# Reshaping a minibinder against a DNA topoisomerase

The target is an ATP-hydrolyzing DNA topoisomerase from Cytophagales, or possibly one domain of it.

Target sequence: MDFEKLDVELSKIVQLRIKLSEITYADPNYDDIEEELHDLEDDLNEEFGDELEGKLEDIYATLVSDNDVLLPSAYLANKYVPMLPDARGVITYDVQGREGVPIESEQFDGQDVRIVLVPNPTRFVMVINGKSLKDLWRSR

The starting binder, 63 residues long: MTREERREEFSDIYRQMRMLIRRFMRGEISEKELMEYLEKLSPQARLYFEVQLERYERRRLRQ

This is the structural model for those sequences.
Amino acid sequence: MDFEKLDVELSKIVQLRIKLSEITYADPNYDDIEEELHDLEDDLNEEFGDELEGKLEDIYATLVSDNDVLLPSAYLANKYVPMLPDARGVITYDVQGREGVPIESEQFDGQDVRIVLVPNPTRFVMVINGKSLKDLWRSR
Amino acid sequence: MTREERREEFSDIYRQMRMLIRRFMRGEISEKELMEYLEKLSPQARLYFEVQLERYERRRLRQ
Repeated sequence: MDFEKLDVELSKIVQLRIKLSEITYADPNYDDIEEELHDLEDDLNEEFGDELEGKLEDIYATLVSDNDVLLPSAYLANKYVPMLPDARGVITYDVQGREGVPIESEQFDGQDVRIVLVPNPTRFVMVINGKSLKDLWRSR
Repeated sequence: MTREERREEFSDIYRQMRMLIRRFMRGEISEKELMEYLEKLSPQARLYFEVQLERYERRRLRQ
């Protein structure tokens, strides 16, 4: 129930991030789109922050990481690669490269490990050495 | 520090960071001024700022 709203709001954020990636700072609409994006990210942190930060705390504990958890919007990727729609027309995304928040863990010493927030379903994905490896948590 | 106190602190930092990065990308402040701000931040806040700055640097290089 709560997660359906989260998917909708997160999908809006991702769509605006994609839109910004398609234009430059010279575009007269850049600032307005960026301001809307920031407002939505702030709303995400305010409305879903307690729940998502709790999930991140559990993830960091499982990965035995000493890093501090950041606000959920910090885990958004710069580039989301849209996947084919499912039977209901819903689009999720792949993430590759140096995306997300790096973490340090003895389990993965010497590797580039990052956590990324992805919609549809809302999930935290572990990215190791630039490749999406597995879902660390899923809303459904 | 409680989760709510952390969120309030980082919300303020997020707003300041967005303003600073925008000004940096438009040439209104120098890289030196930006790095001086980063040096004053806690390790957690600095990590957040560095993650966001990396996003903007990659976008700038592409465009």

The site on the target includes an acidic helical stretch from D31 to E57, a largely nonpolar patch around L70, L71, A74 and P102, and a loop bearing Y25. The binder meets it with helices 1 and 3.

All structures and outcomes here are computational predictions judged at the interface, not measurements. Each mutant carries two substitutions in the incumbent, the best binder so far.

## Along helices 1 and 3

The first mutant combines S11T and M19K, and the predicted effect is positive. Serine 11 only grazes the target's L71, and threonine grazes D42 as well. Position 19 has no lasting contact in either form. The binder's R7 gains a hydrogen bond to the target's N45 backbone, while R59 loses one to the target's N78. These small shifts do not clearly explain the gain. This mutant becomes the incumbent.

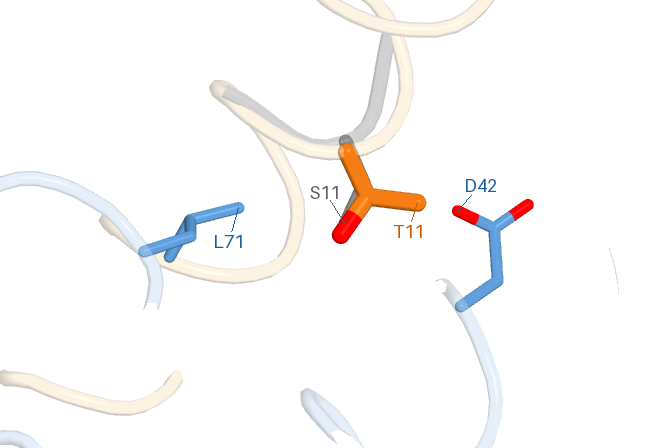
S11T beside D42 and L71, with the old side chain in gray, the new one in orange and target residues in blue. These views use one predicted model apiece and draw its polar contacts as dashes; the text goes by what most predictions agree on, which may be fewer bonds.

With R26F and R62Q, predicted binding is essentially unchanged. Position 26 trades a salt bridge with the target's D31 for packing against its Y25, and position 62 stays unengaged. The binder's R22 picks up D31, which may compensate, although R3 and R7 lose some contacts. The incumbent stays.

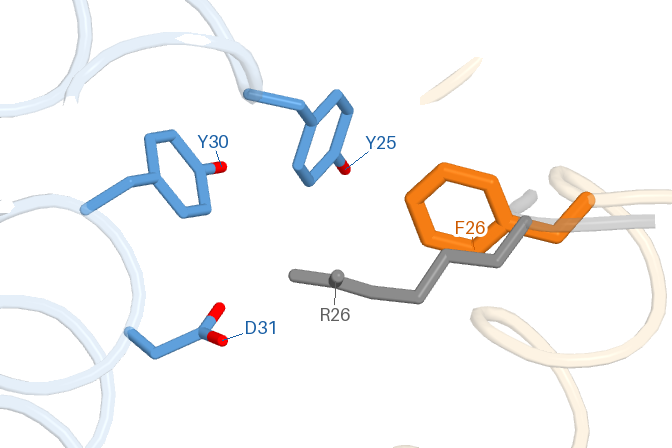
R26F with the target's Y25, Y30 and D31.

Y48V with E54L comes out behind in the prediction. Tyrosine 48 rests on the target's A74, whereas the smaller valine meets its L70. Leucine 54 cannot keep glutamate's salt bridge to the target's R98 and only brushes N78. The binder's Y14 also loses its hydrogen bond to the target's L71 backbone. Any of these changes could be responsible.

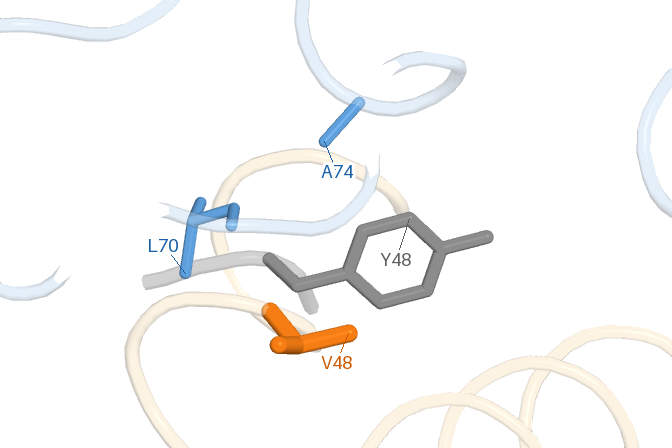
Y48V with the target's L70 and A74.

## Helix 1 and the acidic stretch

R3D and R22Y together are predicted to destabilize the complex. Arginine 3 lies against the target's D50 and E53 and pairs with its E57. Aspartate holds none of them, plausibly because like charges repel. At position 22, a salt bridge with the target's E34 gives way to a hydrogen bond with D31. Both substitutions remove positive charge opposite an acidic surface.

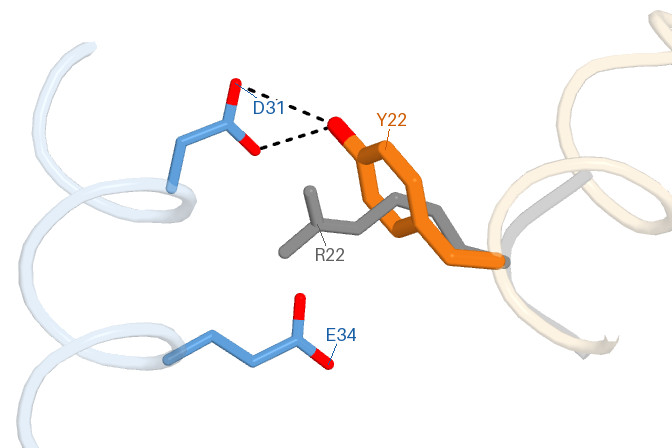
R22Y with the target's D31 and E34.

For R22N with R55T, predicted binding is weaker. The mutant cannot be placed reliably on the target, so only the old contacts offer clues. R22 pairs with the target's E34. R55 hydrogen-bonds to the target's N78 and L76 backbone, though it sits near the like-charged R17. Shorter, neutral side chains may miss these partners, but the two effects cannot be separated.

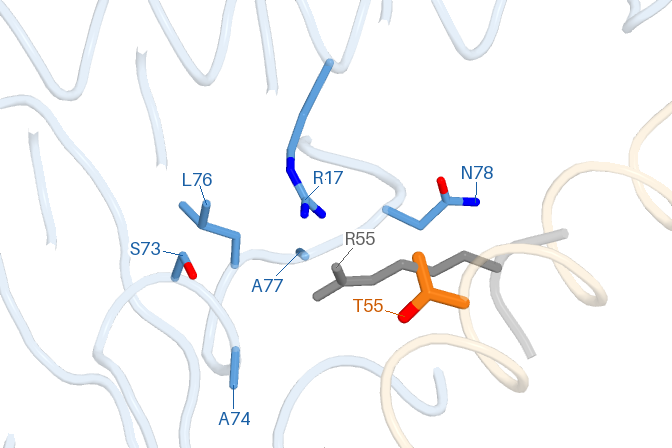
R55T amid target residues including R17, L76 and N78.

The predicted effect of R18Y with R22Y is strongly negative. In the incumbent, R18 packs against and hydrogen-bonds to the target's H38 and forms a salt bridge with D42, while R22 pairs with E34. Tyrosine can donate a hydrogen bond but offers these acids no countercharge. That is a likely cause, though the mutant's binding geometry is uncertain.

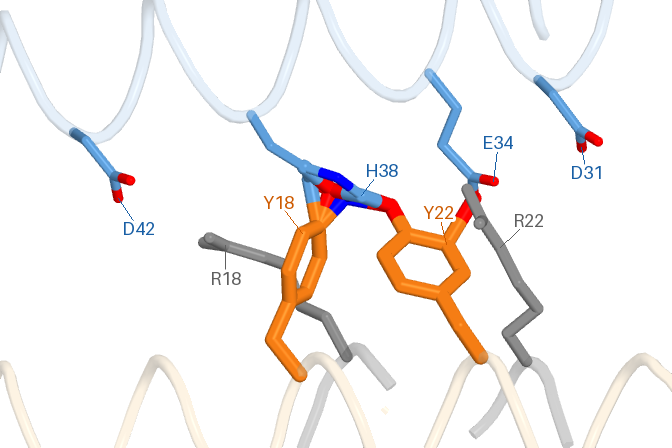
R18Y and R22Y with the target's D31, E34, H38 and D42.

F10G with Q63M falls far behind in the prediction, and no dependable arrangement emerges. Phenylalanine 10 covers the target's L71, and the terminal glutamine lies on its T24. Glycine removes a nonpolar side chain and tends to loosen helices, making F10G the likelier culprit, although it is not tested alone.

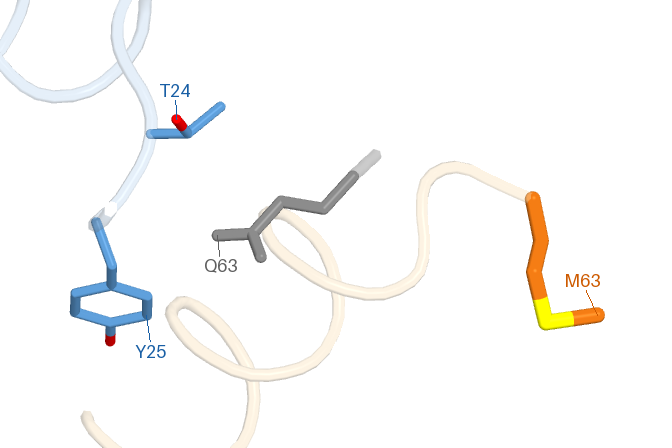
Q63M, laid onto the earlier design's pose, with the target's T24 and Y25.

Combining Y14W and R18N weakens predicted binding. Tyrosine 14 both leans on the target's L71 and hydrogen-bonds to its backbone, a fit that the bulkier tryptophan may not reproduce. Asparagine lacks the reach and charge that R18 brings to the target's H38 and D42. Where the new side chains settle is unresolved.

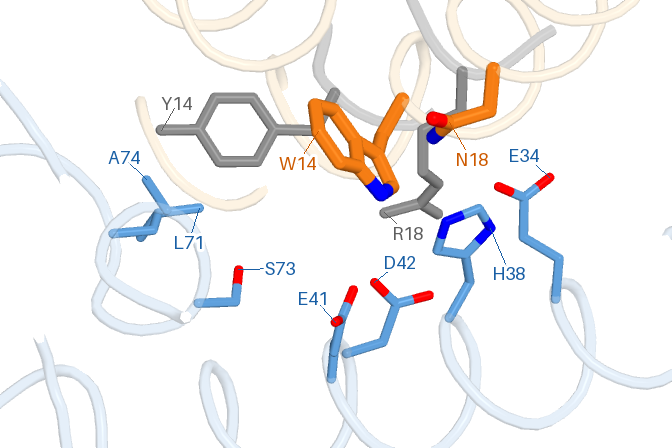
Y14W and R18N amid target residues including H38, D42 and L71.

R7N with Q44V is predicted to destabilize the complex greatly, leaving the binder's position unclear. Arginine 7 forms salt bridges with the target's D50 and E53, bonds to its N45 backbone and lies against G49 and L71. A short, neutral asparagine is unlikely to span all of these. Valine also lacks the amide of Q44, a residue that hydrogen-bonds to the target's V69 backbone. The incumbent still carries only S11T and M19K.

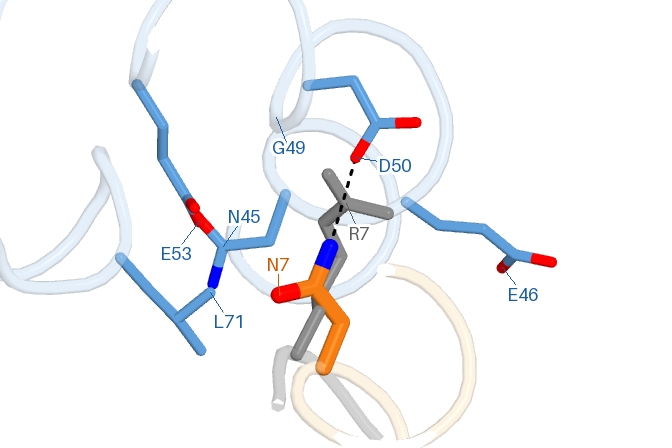
R7N amid target residues including N45, D50, E53 and L71.

## Helix 3 and the target's loops

With V51I and R55I, predicted binding is much stronger. Valine 51 hardly reaches the target, whereas isoleucine, one carbon larger, settles against its V101 and P102. Isoleucine 55 gives up arginine's hydrogen bonds but still packs against the target's N78, and it no longer puts a positive charge beside the target's R17. The binder's Y56 and R59 also gain contacts with the target's Y25. Better filling and relief of repulsion may both contribute, and both substitutions enter the incumbent.

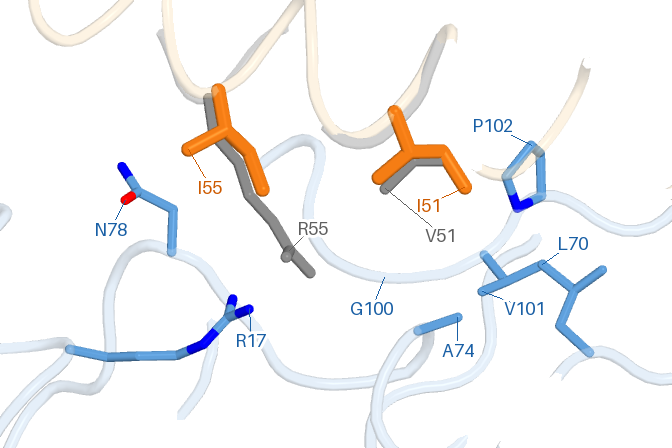
R55I and V51I amid target residues including R17, N78, V101 and P102.

R3H with L47R has a strongly negative predicted effect. Histidine 3 loses the salt bridge with the target's E57 and only skims D50 and E53. Leucine 47 sits against the target's nonpolar L70 and P102, but arginine goes instead to its N67 and D68 backbone. The new hydrogen bond apparently cannot repay the lost packing and charge pairing.

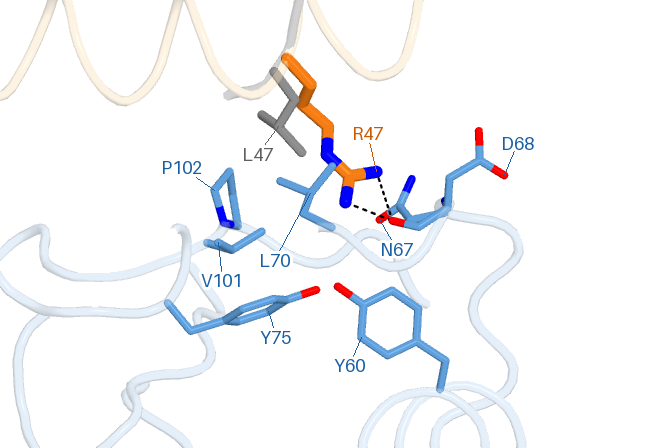
L47R amid target residues including N67, D68, L70 and P102.

The mutant bearing I55L and Y56F comes out far behind in the prediction. Leucine 55 still meets the target's N78, and phenylalanine 56 keeps its contacts with Y25. Without the hydroxyl, however, position 56 loses its hydrogen bond to the target's E34, along with the packing there. The binder's Y14 also loses its backbone partner. The hydroxyl is a plausible explanation, though the altered shape at 55 may matter too.

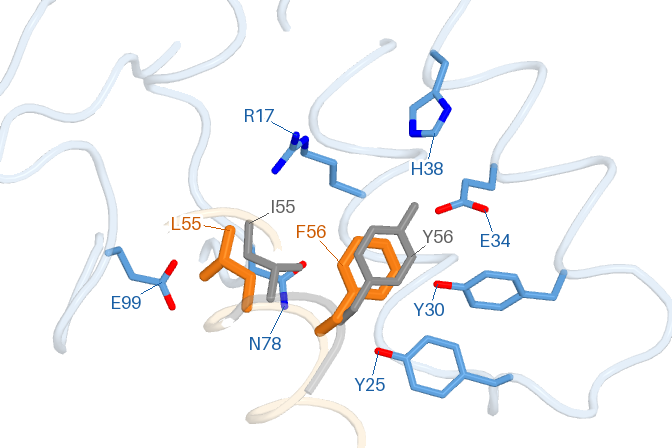
Y56F and I55L amid target residues including Y25, E34 and N78.

## Around the target's D50 and its D68–L71 loop

R7K with R60L makes predicted binding much weaker. Position 60 lies on the target's Y25 either way. Lysine 7 keeps the salt bridge with the target's D50 but loses N45, G49, E53 and L71. This suggests that charge alone is insufficient here: arginine's broad guanidinium group can engage several partners more readily than lysine's amine.

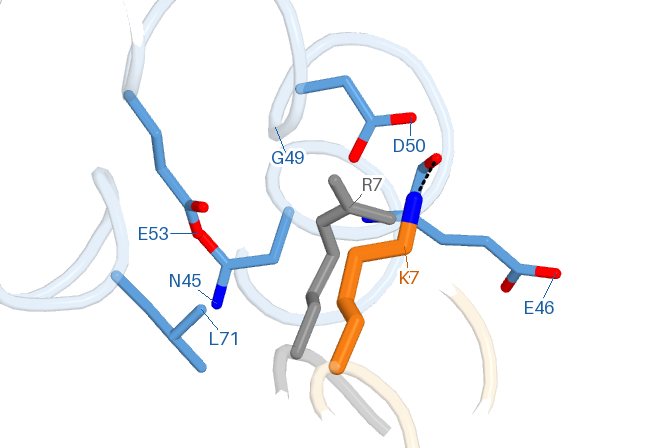
R7K amid target residues including N45, G49, D50 and E53.

Q44A and E54D are together predicted to stabilize the complex. Alanine 44 keeps contact with the target's D68 but gives up L70 and the V69 backbone, and aspartate 54 loses the salt bridge to the target's R98. These local losses do not explain the gain. The shorter side chains may let the binder settle differently, since its R3 gains a hydrogen bond to the target's D50 backbone and its R62 engages L20 and S21. This mutant becomes the incumbent.

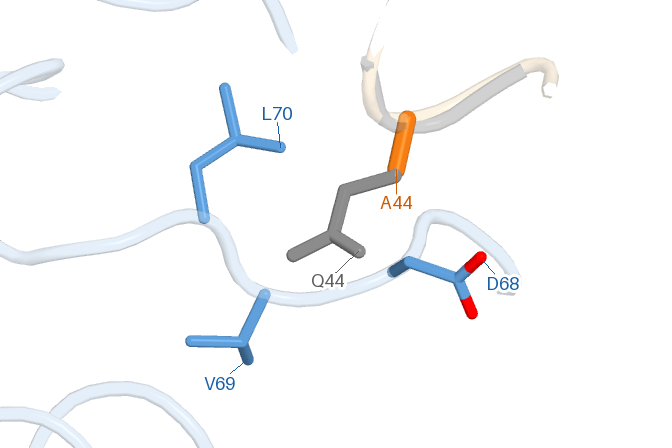
Q44A with the target's D68, V69 and L70.

For R7F with R15L, the predicted effect is strongly negative. Phenylalanine 7 rests against the target's D42, N45 and E46 but cannot replace the salt bridges to D50 and E53. Leucine 15 loses arginine's pairing with D42, and the binder's Y14 lets go of the target's L71. Nonpolar side chains seem a poor match for this acidic face.

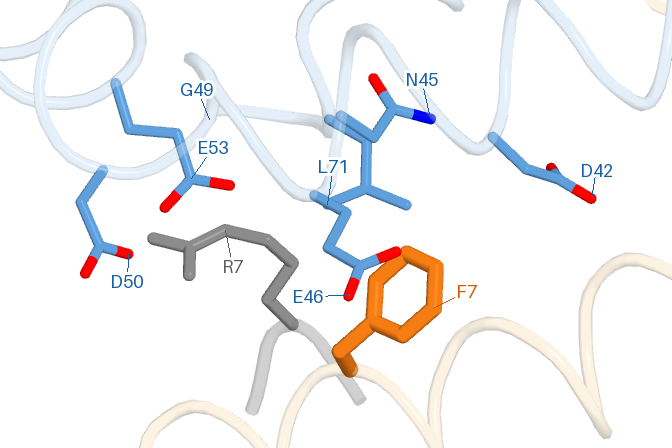
R7F amid target residues including D42, N45, E46, D50 and E53.

R6I with A44I lands far behind in the prediction. Isoleucine 6 cannot make arginine's hydrogen bond to the target's V69 backbone. Isoleucine 44 adds contact with the target's L70, yet the binder's R3 and Y14 lose their bonds to the target's backbone, and its R18 ends up near the target's like-charged R17. Either the lost bond at 6 or the bulk at 44 could be shifting helix 1.

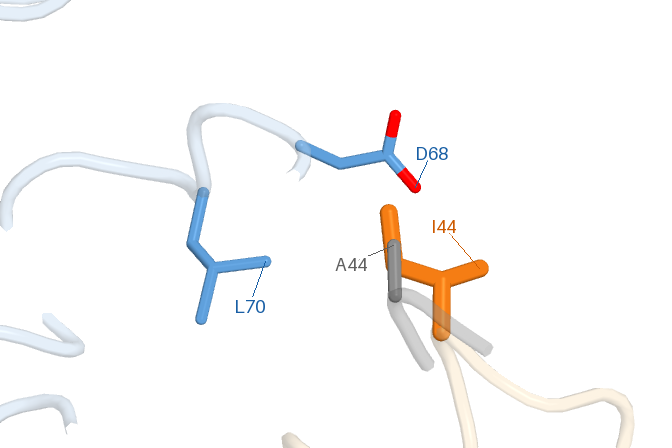
A44I with the target's D68 and L70.

## The whole interface

The best design carries S11T, M19K, Q44A, V51I, E54D and R55I. Its predicted binding is much stronger than the starting binder's, and its interface is modelled with confidence.

Final sequence: MTREERREEFTDIYRQMRKLIRRFMRGEISEKELMEYLEKLSPAARLYFEIQLDIYERRRLRQ

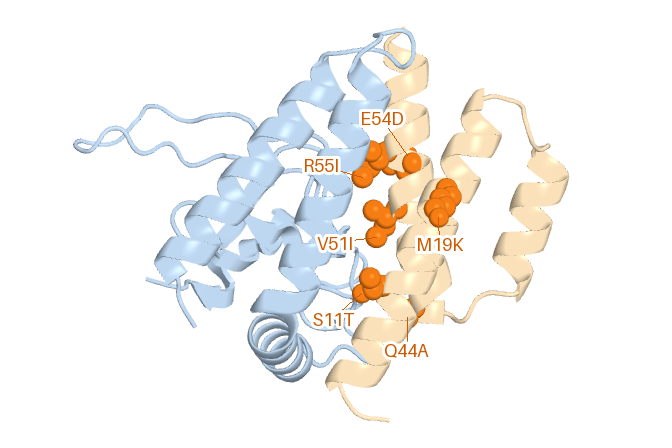
The final complex, with the target in pale blue, the binder in pale orange and side chains that differ from the start as orange spheres.

The predictions favor arginines on binder helix 1, at positions 3, 7, 15, 18 and 22, facing the target's acidic stretch. Position 7 appears especially demanding, as mutants with asparagine, lysine or phenylalanine there all fall far behind. Alongside these, the binder's F10 and Y14 cover the target's L71, and its R6 and Y14 hydrogen-bond to that loop's backbone.

On helix 3, the predictions favor nonpolar side chains: leucine at 47 and isoleucine at 51 around the target's P102, and isoleucine at 55 against its N78. They also favor tyrosine at 56, linking the target's Y25 and E34. Small residues are accommodated at 44 and 54, and the salt bridge to the target's R98 appears dispensable.

Because the substitutions come in pairs, each single-position preference is an inference. Taken together, the predictions argue against neutral or acidic replacements for the helix 1 arginines listed above, glycine at 10, positive charge at 47 or beside the target's R17, and loss of the hydroxyl at 56.